# Editing a nanobody against ribosome-binding factor A

The target is ribosome-binding factor A from the Parcubacteria group.

Target sequence: MTTRQEKVGNLIKELAAYYIETQTNRTALITVTHATVSKDLKNATIYITVLPEDKEQAVLDFVKRKRADMRNYLKKKMDTKIIPFIDLEIDLGEKNRQLIDRLSKEI

Starting nanobody, numbered sequentially along the chain: DVQLVESGGGSVQAGGSLRLSCAASGRPSSILLMAWFRQAPGKEREFVVAIGWSFRIPSYADSVKGRFTISVDNAKDTVYLQMNSLKPEDTAVYYCAAPVFDPDEGVEKNYWGLGTQVTVSS

The two are predicted to dock like this:
């Protein structure tokens, strides 16, 4: 059974992925991997991976500057009573998994 | 260039323990992750364990989870693999590997050690 937090998190993940795709010039591959939402639904964290590595911080800084615009996009697309404030972070677990996969493929 | 040197391999009886080391030299500050792979005779090289360099987040293959432990000594730029409860199927050459950001080319490059033999007798 999927909780309300999980349902809202999945929706935010999908909307954030679309929003970010419309706001970038494709100089980097940006993937939204998941989103977490606080129990009171007032705060959400969107997790991303970025390739190549040397563009990671610049992309993170860019999407963080877009947080207010992204929240306004969520307001327009979500049919929920509460729209969480959002932040973004690098998905360190998925980043490590991707590095391991690339090492494995050299064999 | 980064150089990875493994040590600590050897022969043990089933149920025994070994500790492998992987020392990094050259430009270890640009290492993104340190990993161990292994290759048994007649088999493909397979992932064993890795640890992310910045936040020390380990990832273990299911076959070694609970038996192997990875750790890092920052002062020595060295990664350790403690192998407990060893089984004959753990017999392999163990390779250390690291993806490293190359500032001259602006890209990630992968480096491999030469490997260390681990033999587990039944």

All structures and binding outcomes here are computed predictions, not measurements.

## Design 1: A50→F

Problem: The starting nanobody is the first incumbent, the design to beat. How does A50→F in its CDR2 compare?

Solution: The edit is expected to hurt. A50 rests against target I100, whereas with F50 the model cannot place the binder reliably. A spot that suits a methyl group probably lacks room for a ring. A50 stays.

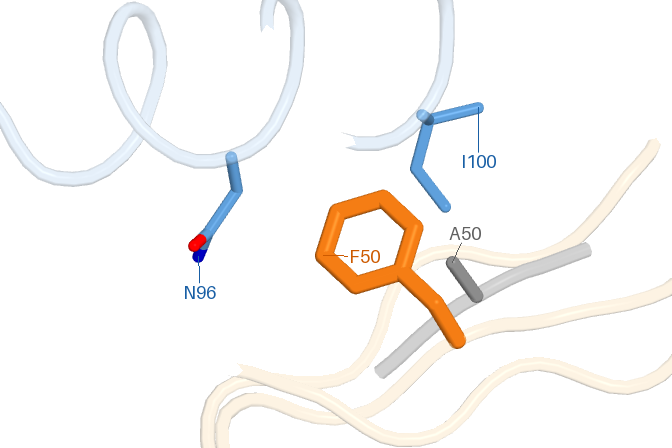
A50→F beside target N96 and I100, with the old side chain gray, the new one orange and target residues blue. Each close-up shows one of several predicted models, with close polar atoms joined by dashes; the text follows the consensus of the predictions, so the two can differ.

## Design 2: L32→F/G106→Q

Problem: What happens with L32→F in CDR1 and G106→Q in CDR3?

Solution: This design is a far poorer predicted binder and is dropped. In the incumbent, L32 meets target L99 and G106 grazes target D54. The variant has no dependable docking arrangement. Both edits add bulk, but their effects cannot be separated.

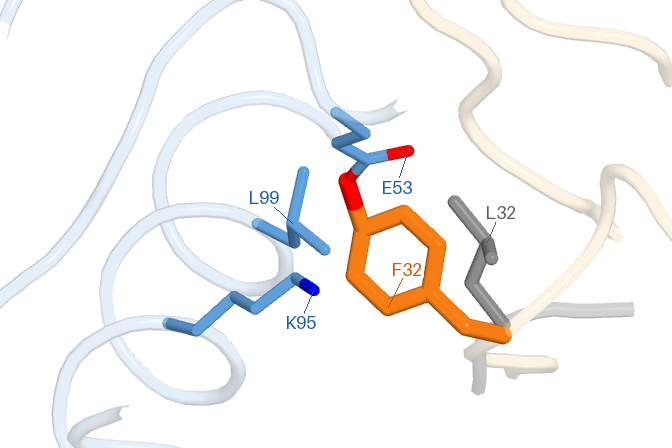
L32→F with target E53, K95 and L99.

## Design 3: N110→D

Problem: N110→D turns an amide in CDR3 into an acid of similar shape. Does it matter?

Solution: The edit is predicted to weaken binding, so N110 remains. N110 lies against target L103 and E106 and hydrogen-bonds to the latter; with D110, the binding mode is uncertain. Aspartate lacks the amide's hydrogen-bond donor and would plausibly repel that glutamate.

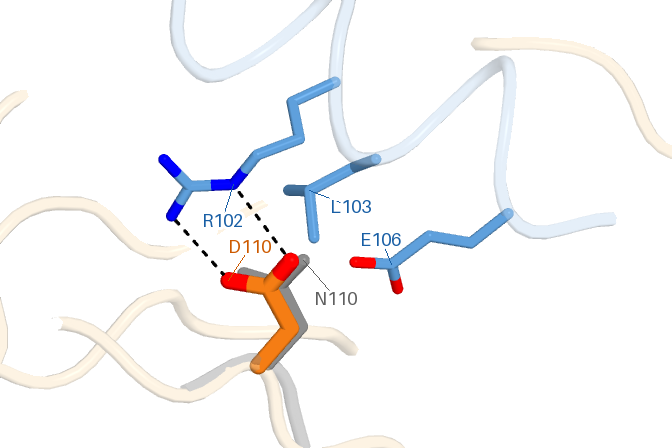
N110→D with target R102, L103 and E106.

## Design 4: L33→F/A98→I

Problem: How does the binder fare with larger hydrophobic residues from L33→F in CDR1 and A98→I in CDR3?

Solution: It is much less likely to bind, by the model, and neither edit is kept. L33 nestles against N96, L99 and I100 on a target helix, while A98 just reaches target L103. The new contacts cannot be assigned reliably. Crowding at either position could be responsible.

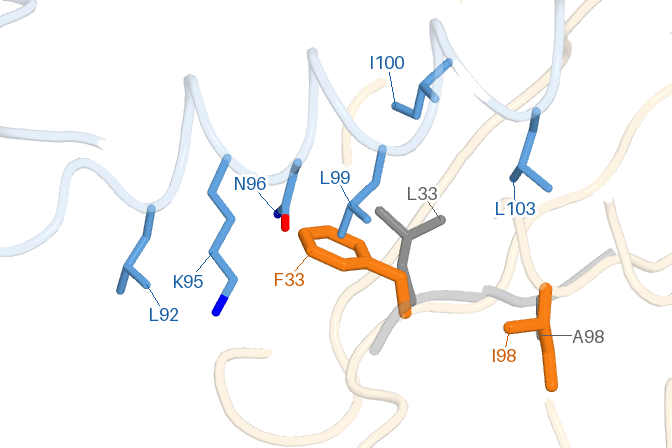
L33→F/A98→I laid onto the earlier design's pose, with target residues including N96, L99, I100 and L103.

## Design 5: S54→K

Problem: What does a positive charge in CDR2, from S54→K, do?

Solution: The edit is expected to help, and this design becomes the incumbent. Neither the serine nor the lysine keeps a consistent contact with the target, so the contacts do not explain the gain.

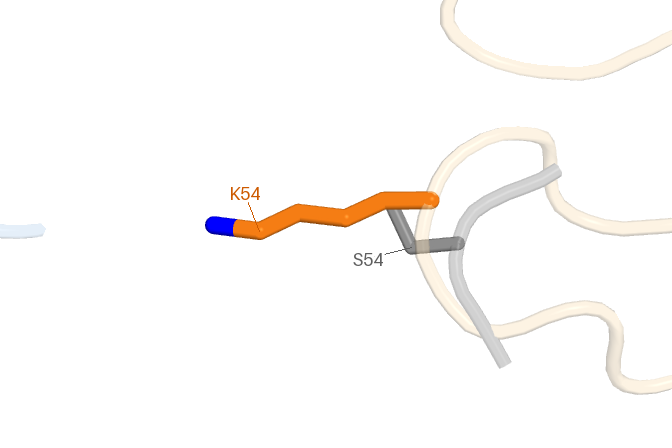
S54→K, with no target residue near enough to draw.

## Design 6: L33→I

Problem: L33→I exchanges a CDR1 leucine for its isomer. What follows?

Solution: The modelled interface deteriorates, and L33 stays. Both isomers contact target N96, L99 and I100, but in the variant, binder E108 comes close to target E53, another negative charge. Isoleucine branches nearer the backbone, which may shift the fit enough to bring those acids together.

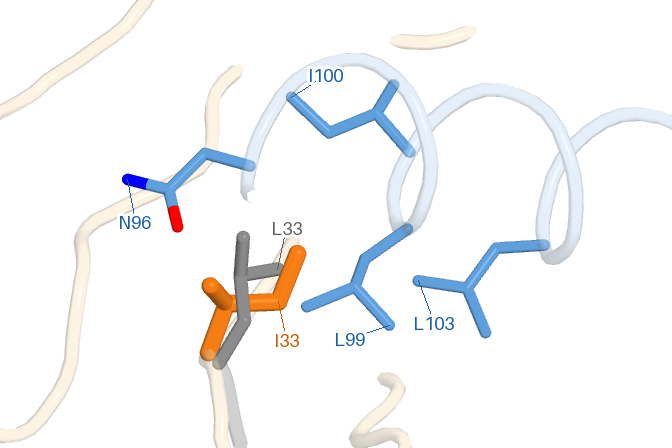
L33→I with target N96, L99, I100 and L103.

## Design 7: F55→G

Problem: What is the effect of F55→G, which removes an aromatic side chain from CDR2?

Solution: The result is a better predicted binder and the new incumbent. F55 leans on target L92, which G55 only brushes. However, binder K54 now settles against L92 and forms a salt bridge with target E56. Removing the ring may give the neighboring lysine the space or backbone freedom to get there.

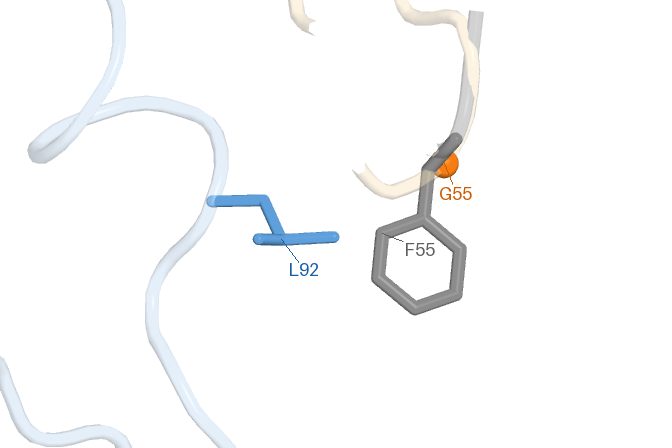
F55→G with target L92.

## Design 8: L33→F/G52→Y

Problem: How do new rings in CDR1 and CDR2, from L33→F/G52→Y, change the prediction?

Solution: The pair is predicted to weaken binding greatly and is discarded. The incumbent's L33 contacts target N96, L99 and I100, and its G52 skims N96. The variant finds no convincing placement, perhaps because the rings crowd the helix. Both designs containing F33 fare badly, though neither isolates it.

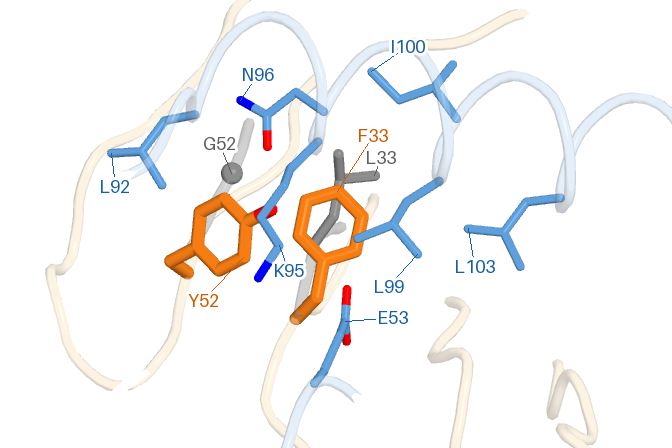
L33→F/G52→Y with target residues including L92, N96, L99 and I100.

## Design 9: F101→K

Problem: F101→K trades a CDR3 ring for a flexible, charged chain. How does it do?

Solution: By the model, this design is less likely to bind, so the incumbent stands. F101 covers target P52, E53 and D54, whereas K101 scarcely reaches E53. Binder L32 also loses its contact with E53. Although acidic, this patch seems to prefer a broad packing surface to an opposite charge.

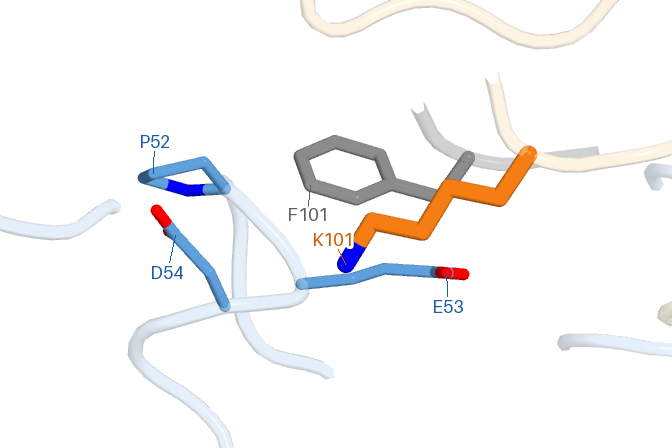
F101→K with target P52, E53 and D54.

## Design 10: A98→L/N110→R

Problem: What comes of lengthening two CDR3 side chains with A98→L/N110→R?

Solution: These edits are expected to hurt badly and are left behind. A98 lightly touches target L103, and N110 contacts L103 while hydrogen-bonding to target E106. The variant's position on the target is unresolved. Arginine could in principle pair with that glutamate, but added bulk at either site may prevent a close fit.

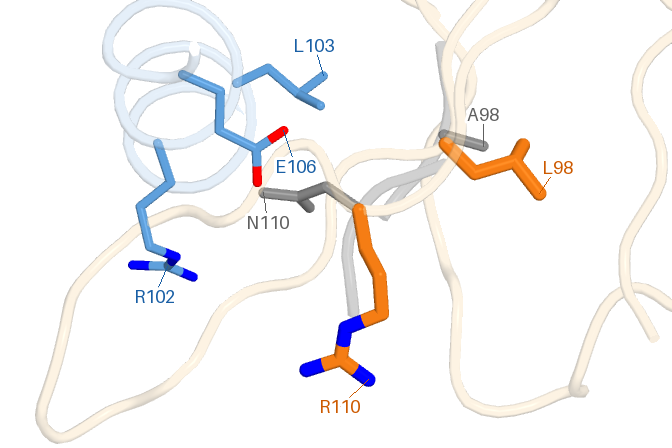
A98→L/N110→R laid onto the earlier design's pose, with target R102, L103 and E106.

## Design 11: R56→L

Problem: R56→L makes a charged CDR2 position hydrophobic. What is the outcome?

Solution: Predicted binding is essentially unchanged, and R56 is retained. Neither residue has a lasting contact with the target, which is consistent with a position that contributes little.

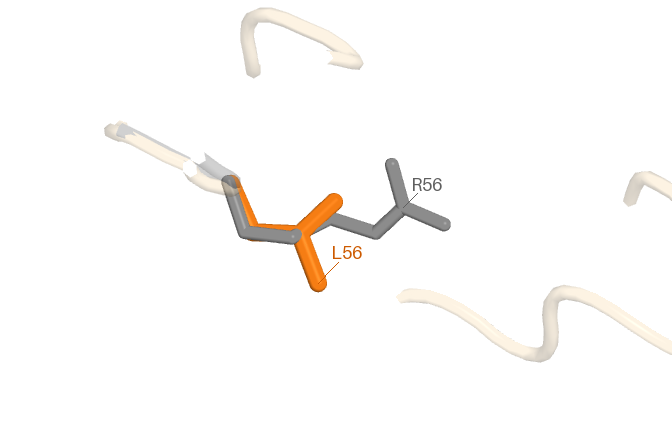
R56→L, with no target residue within drawing range.

## Design 12: G106→K

Problem: How does the design respond to a lysine in CDR3, through G106→K?

Solution: It is about as likely to bind as the incumbent, by the model, so G106 stays. The glycine grazes target P52, while K106 makes a salt bridge with target D54. The cost of shedding water and ordering a flexible side chain may cancel that attraction.

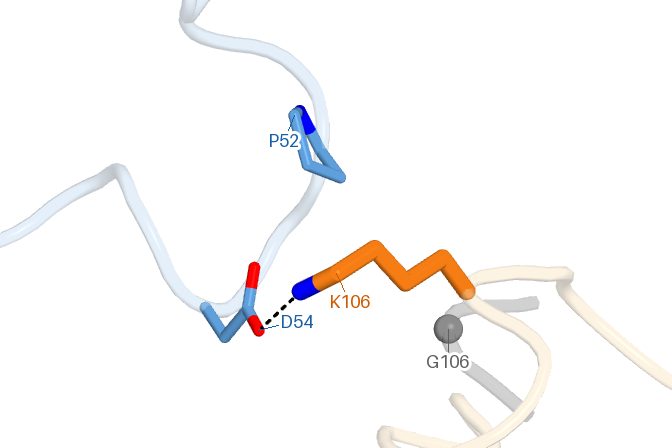
G106→K with target P52 and D54.

## Design 13: G52→L/A97→R

Problem: What happens when G52→L in CDR2 accompanies A97→R in CDR3?

Solution: A much poorer predicted binder results, and the incumbent holds. G52 sits at the edge of target N96 and A97 lies against target L103; after the edits, no trustworthy complex emerges. A long, charged arginine seems ill suited to that hydrophobic contact, but the new leucine could also be at fault.

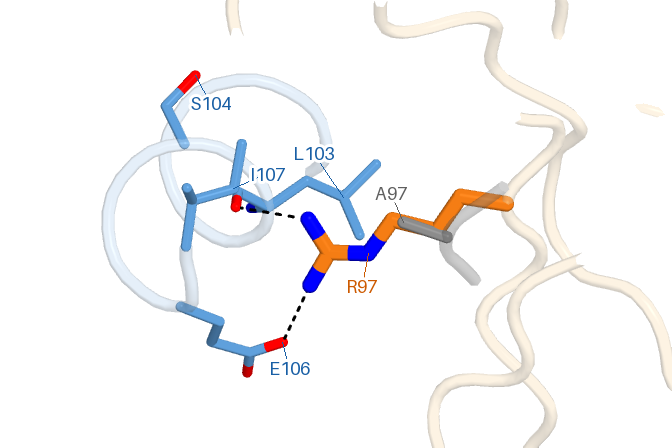
A97→R with target L103, S104, E106 and I107.

## Design 14: L32→D

Problem: L32→D puts an acid in CDR1. How does it compare?

Solution: The modelled interface deteriorates sharply, so L32 is kept. The leucine spans target E53 and L99, whereas D32 gives up that packing and sets a negative charge near E53. Farther away, binder R45 loses target I107, and binder K54 loses both its salt bridge to target E56 and its contact with L92. Repulsion and lost packing may together shift the whole binder.

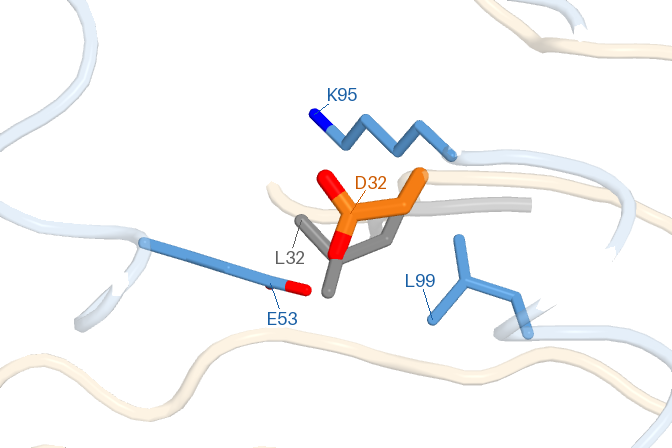
L32→D with target E53, K95 and L99.

## Design 15: G106→F

Problem: What does an aromatic residue in CDR3, from G106→F, bring?

Solution: The edit is predicted to weaken binding and is not adopted. G106 makes only glancing contact with target P52, while F106 presses on target D54. The ring may screen that acid from water without offering the countercharge that lysine does.

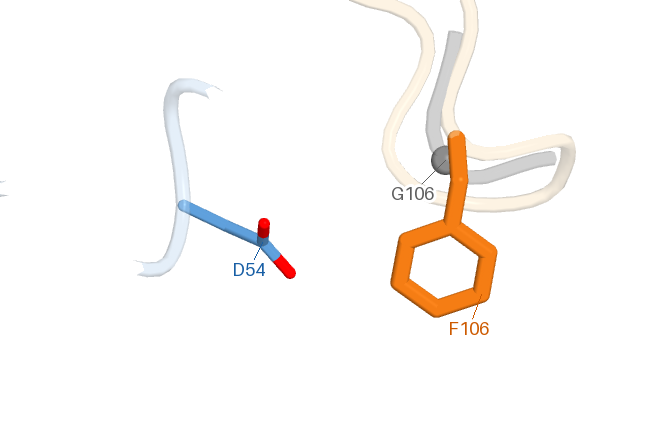
G106→F with target D54.

## Design 16: P99→A/F101→W

Problem: P99→A/F101→W shrinks one CDR3 residue and enlarges another. What is the net effect?

Solution: The modelled interface improves, making this design the incumbent. Binder P99 contacts target L99 and L103, whereas A99 only brushes L99. W101 covers target P52, E53 and D54, as F101 does. The larger ring may fit more fully, or removing proline may relax the loop; neither edit can be credited alone.

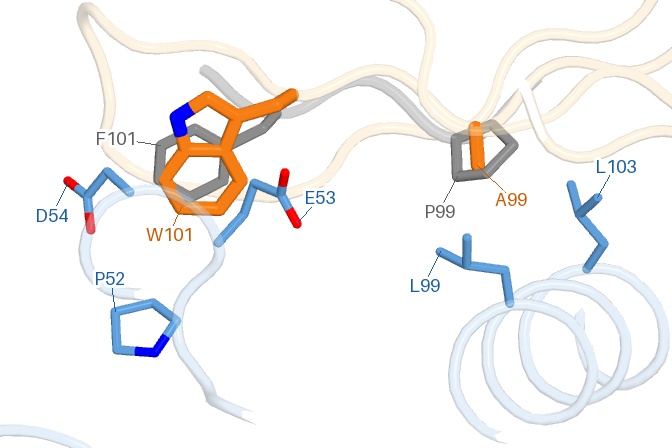
P99→A/F101→W with target P52, E53, D54, L99 and L103.

## Design 17: W101→K

Problem: With binder A99 now in place, how does W101→K in CDR3 fare?

Solution: This edit is expected to hurt greatly, and W101 stays. K101 forms a salt bridge with target E53, but the ring's packing across target P52, E53 and D54 disappears, and binder L32 again loses E53. As in design 9, charge appears to be a poor substitute for aromatic surface here.

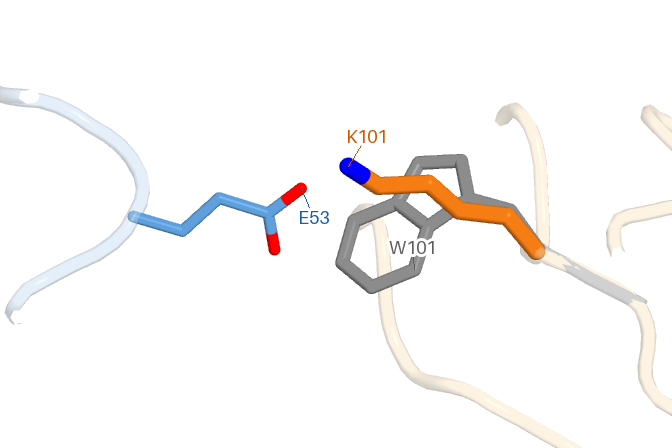
W101→K with target E53, the old binder laid onto the new pose.

## Design 18: S30→G

Problem: What changes when S30→G removes a small polar side chain from CDR1?

Solution: The edit is expected neither to help nor to hurt, and the incumbent remains. Neither serine nor glycine steadily engages the target, so there is probably little to gain or lose.

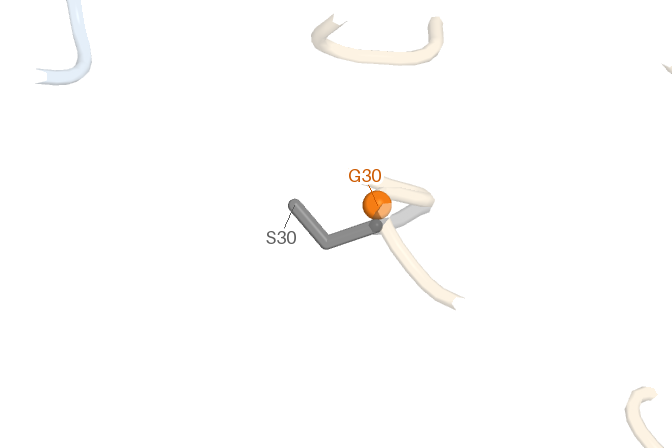
S30→G, with no target residue close enough to show.

## The final design: S54→K/F55→G/P99→A/F101→W

Design 16 is the best overall. It is a far better predicted binder than the starting nanobody, and its interface is modelled with confidence.

Final sequence: DVQLVESGGGSVQAGGSLRLSCAASGRPSSILLMAWFRQAPGKEREFVVAIGWKGRIPSYADSVKGRFTISVDNAKDTVYLQMNSLKPEDTAVYYCAAAVWDPDEGVEKNYWGLGTQVTVSS

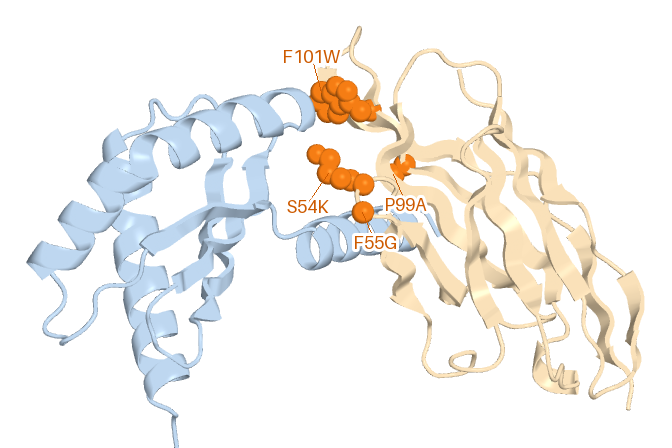
The whole final complex, with the target pale blue, the binder pale orange and the side chains that differ from the start as orange spheres.

## What this target wants from a binder

The predictions favor a close hydrophobic fit along the target helix from L92 to E106. Binder L32 and L33 meet target L99, and leucine fares best among the residues tried at both positions. Binder F47 and A50 meet target I100, while binder F37, A97 and W112 gather around target L103. The framework contacts are untested by edits, as is the salt bridge from binder E108 to target R102. Small residues appear to suit binder positions 50, 52, 97 and 98, although only position 50 is tested alone.

Around this core, the predictions favor an aromatic ring at binder position 101 over target P52, E53 and D54, with tryptophan alongside A99 doing best. They also favor a neutral hydrogen-bond donor, binder N110, facing target E106. In CDR2 they prefer K54 with G55 beside it, a combination in which the lysine reaches target E56 and L92.

They argue against extra bulk facing the helix, acids near target E53 or E106, lysine in place of the ring at binder position 101, and phenylalanine at binder position 106. A new salt bridge alone does not ensure better predicted binding, especially when it comes at the cost of packing.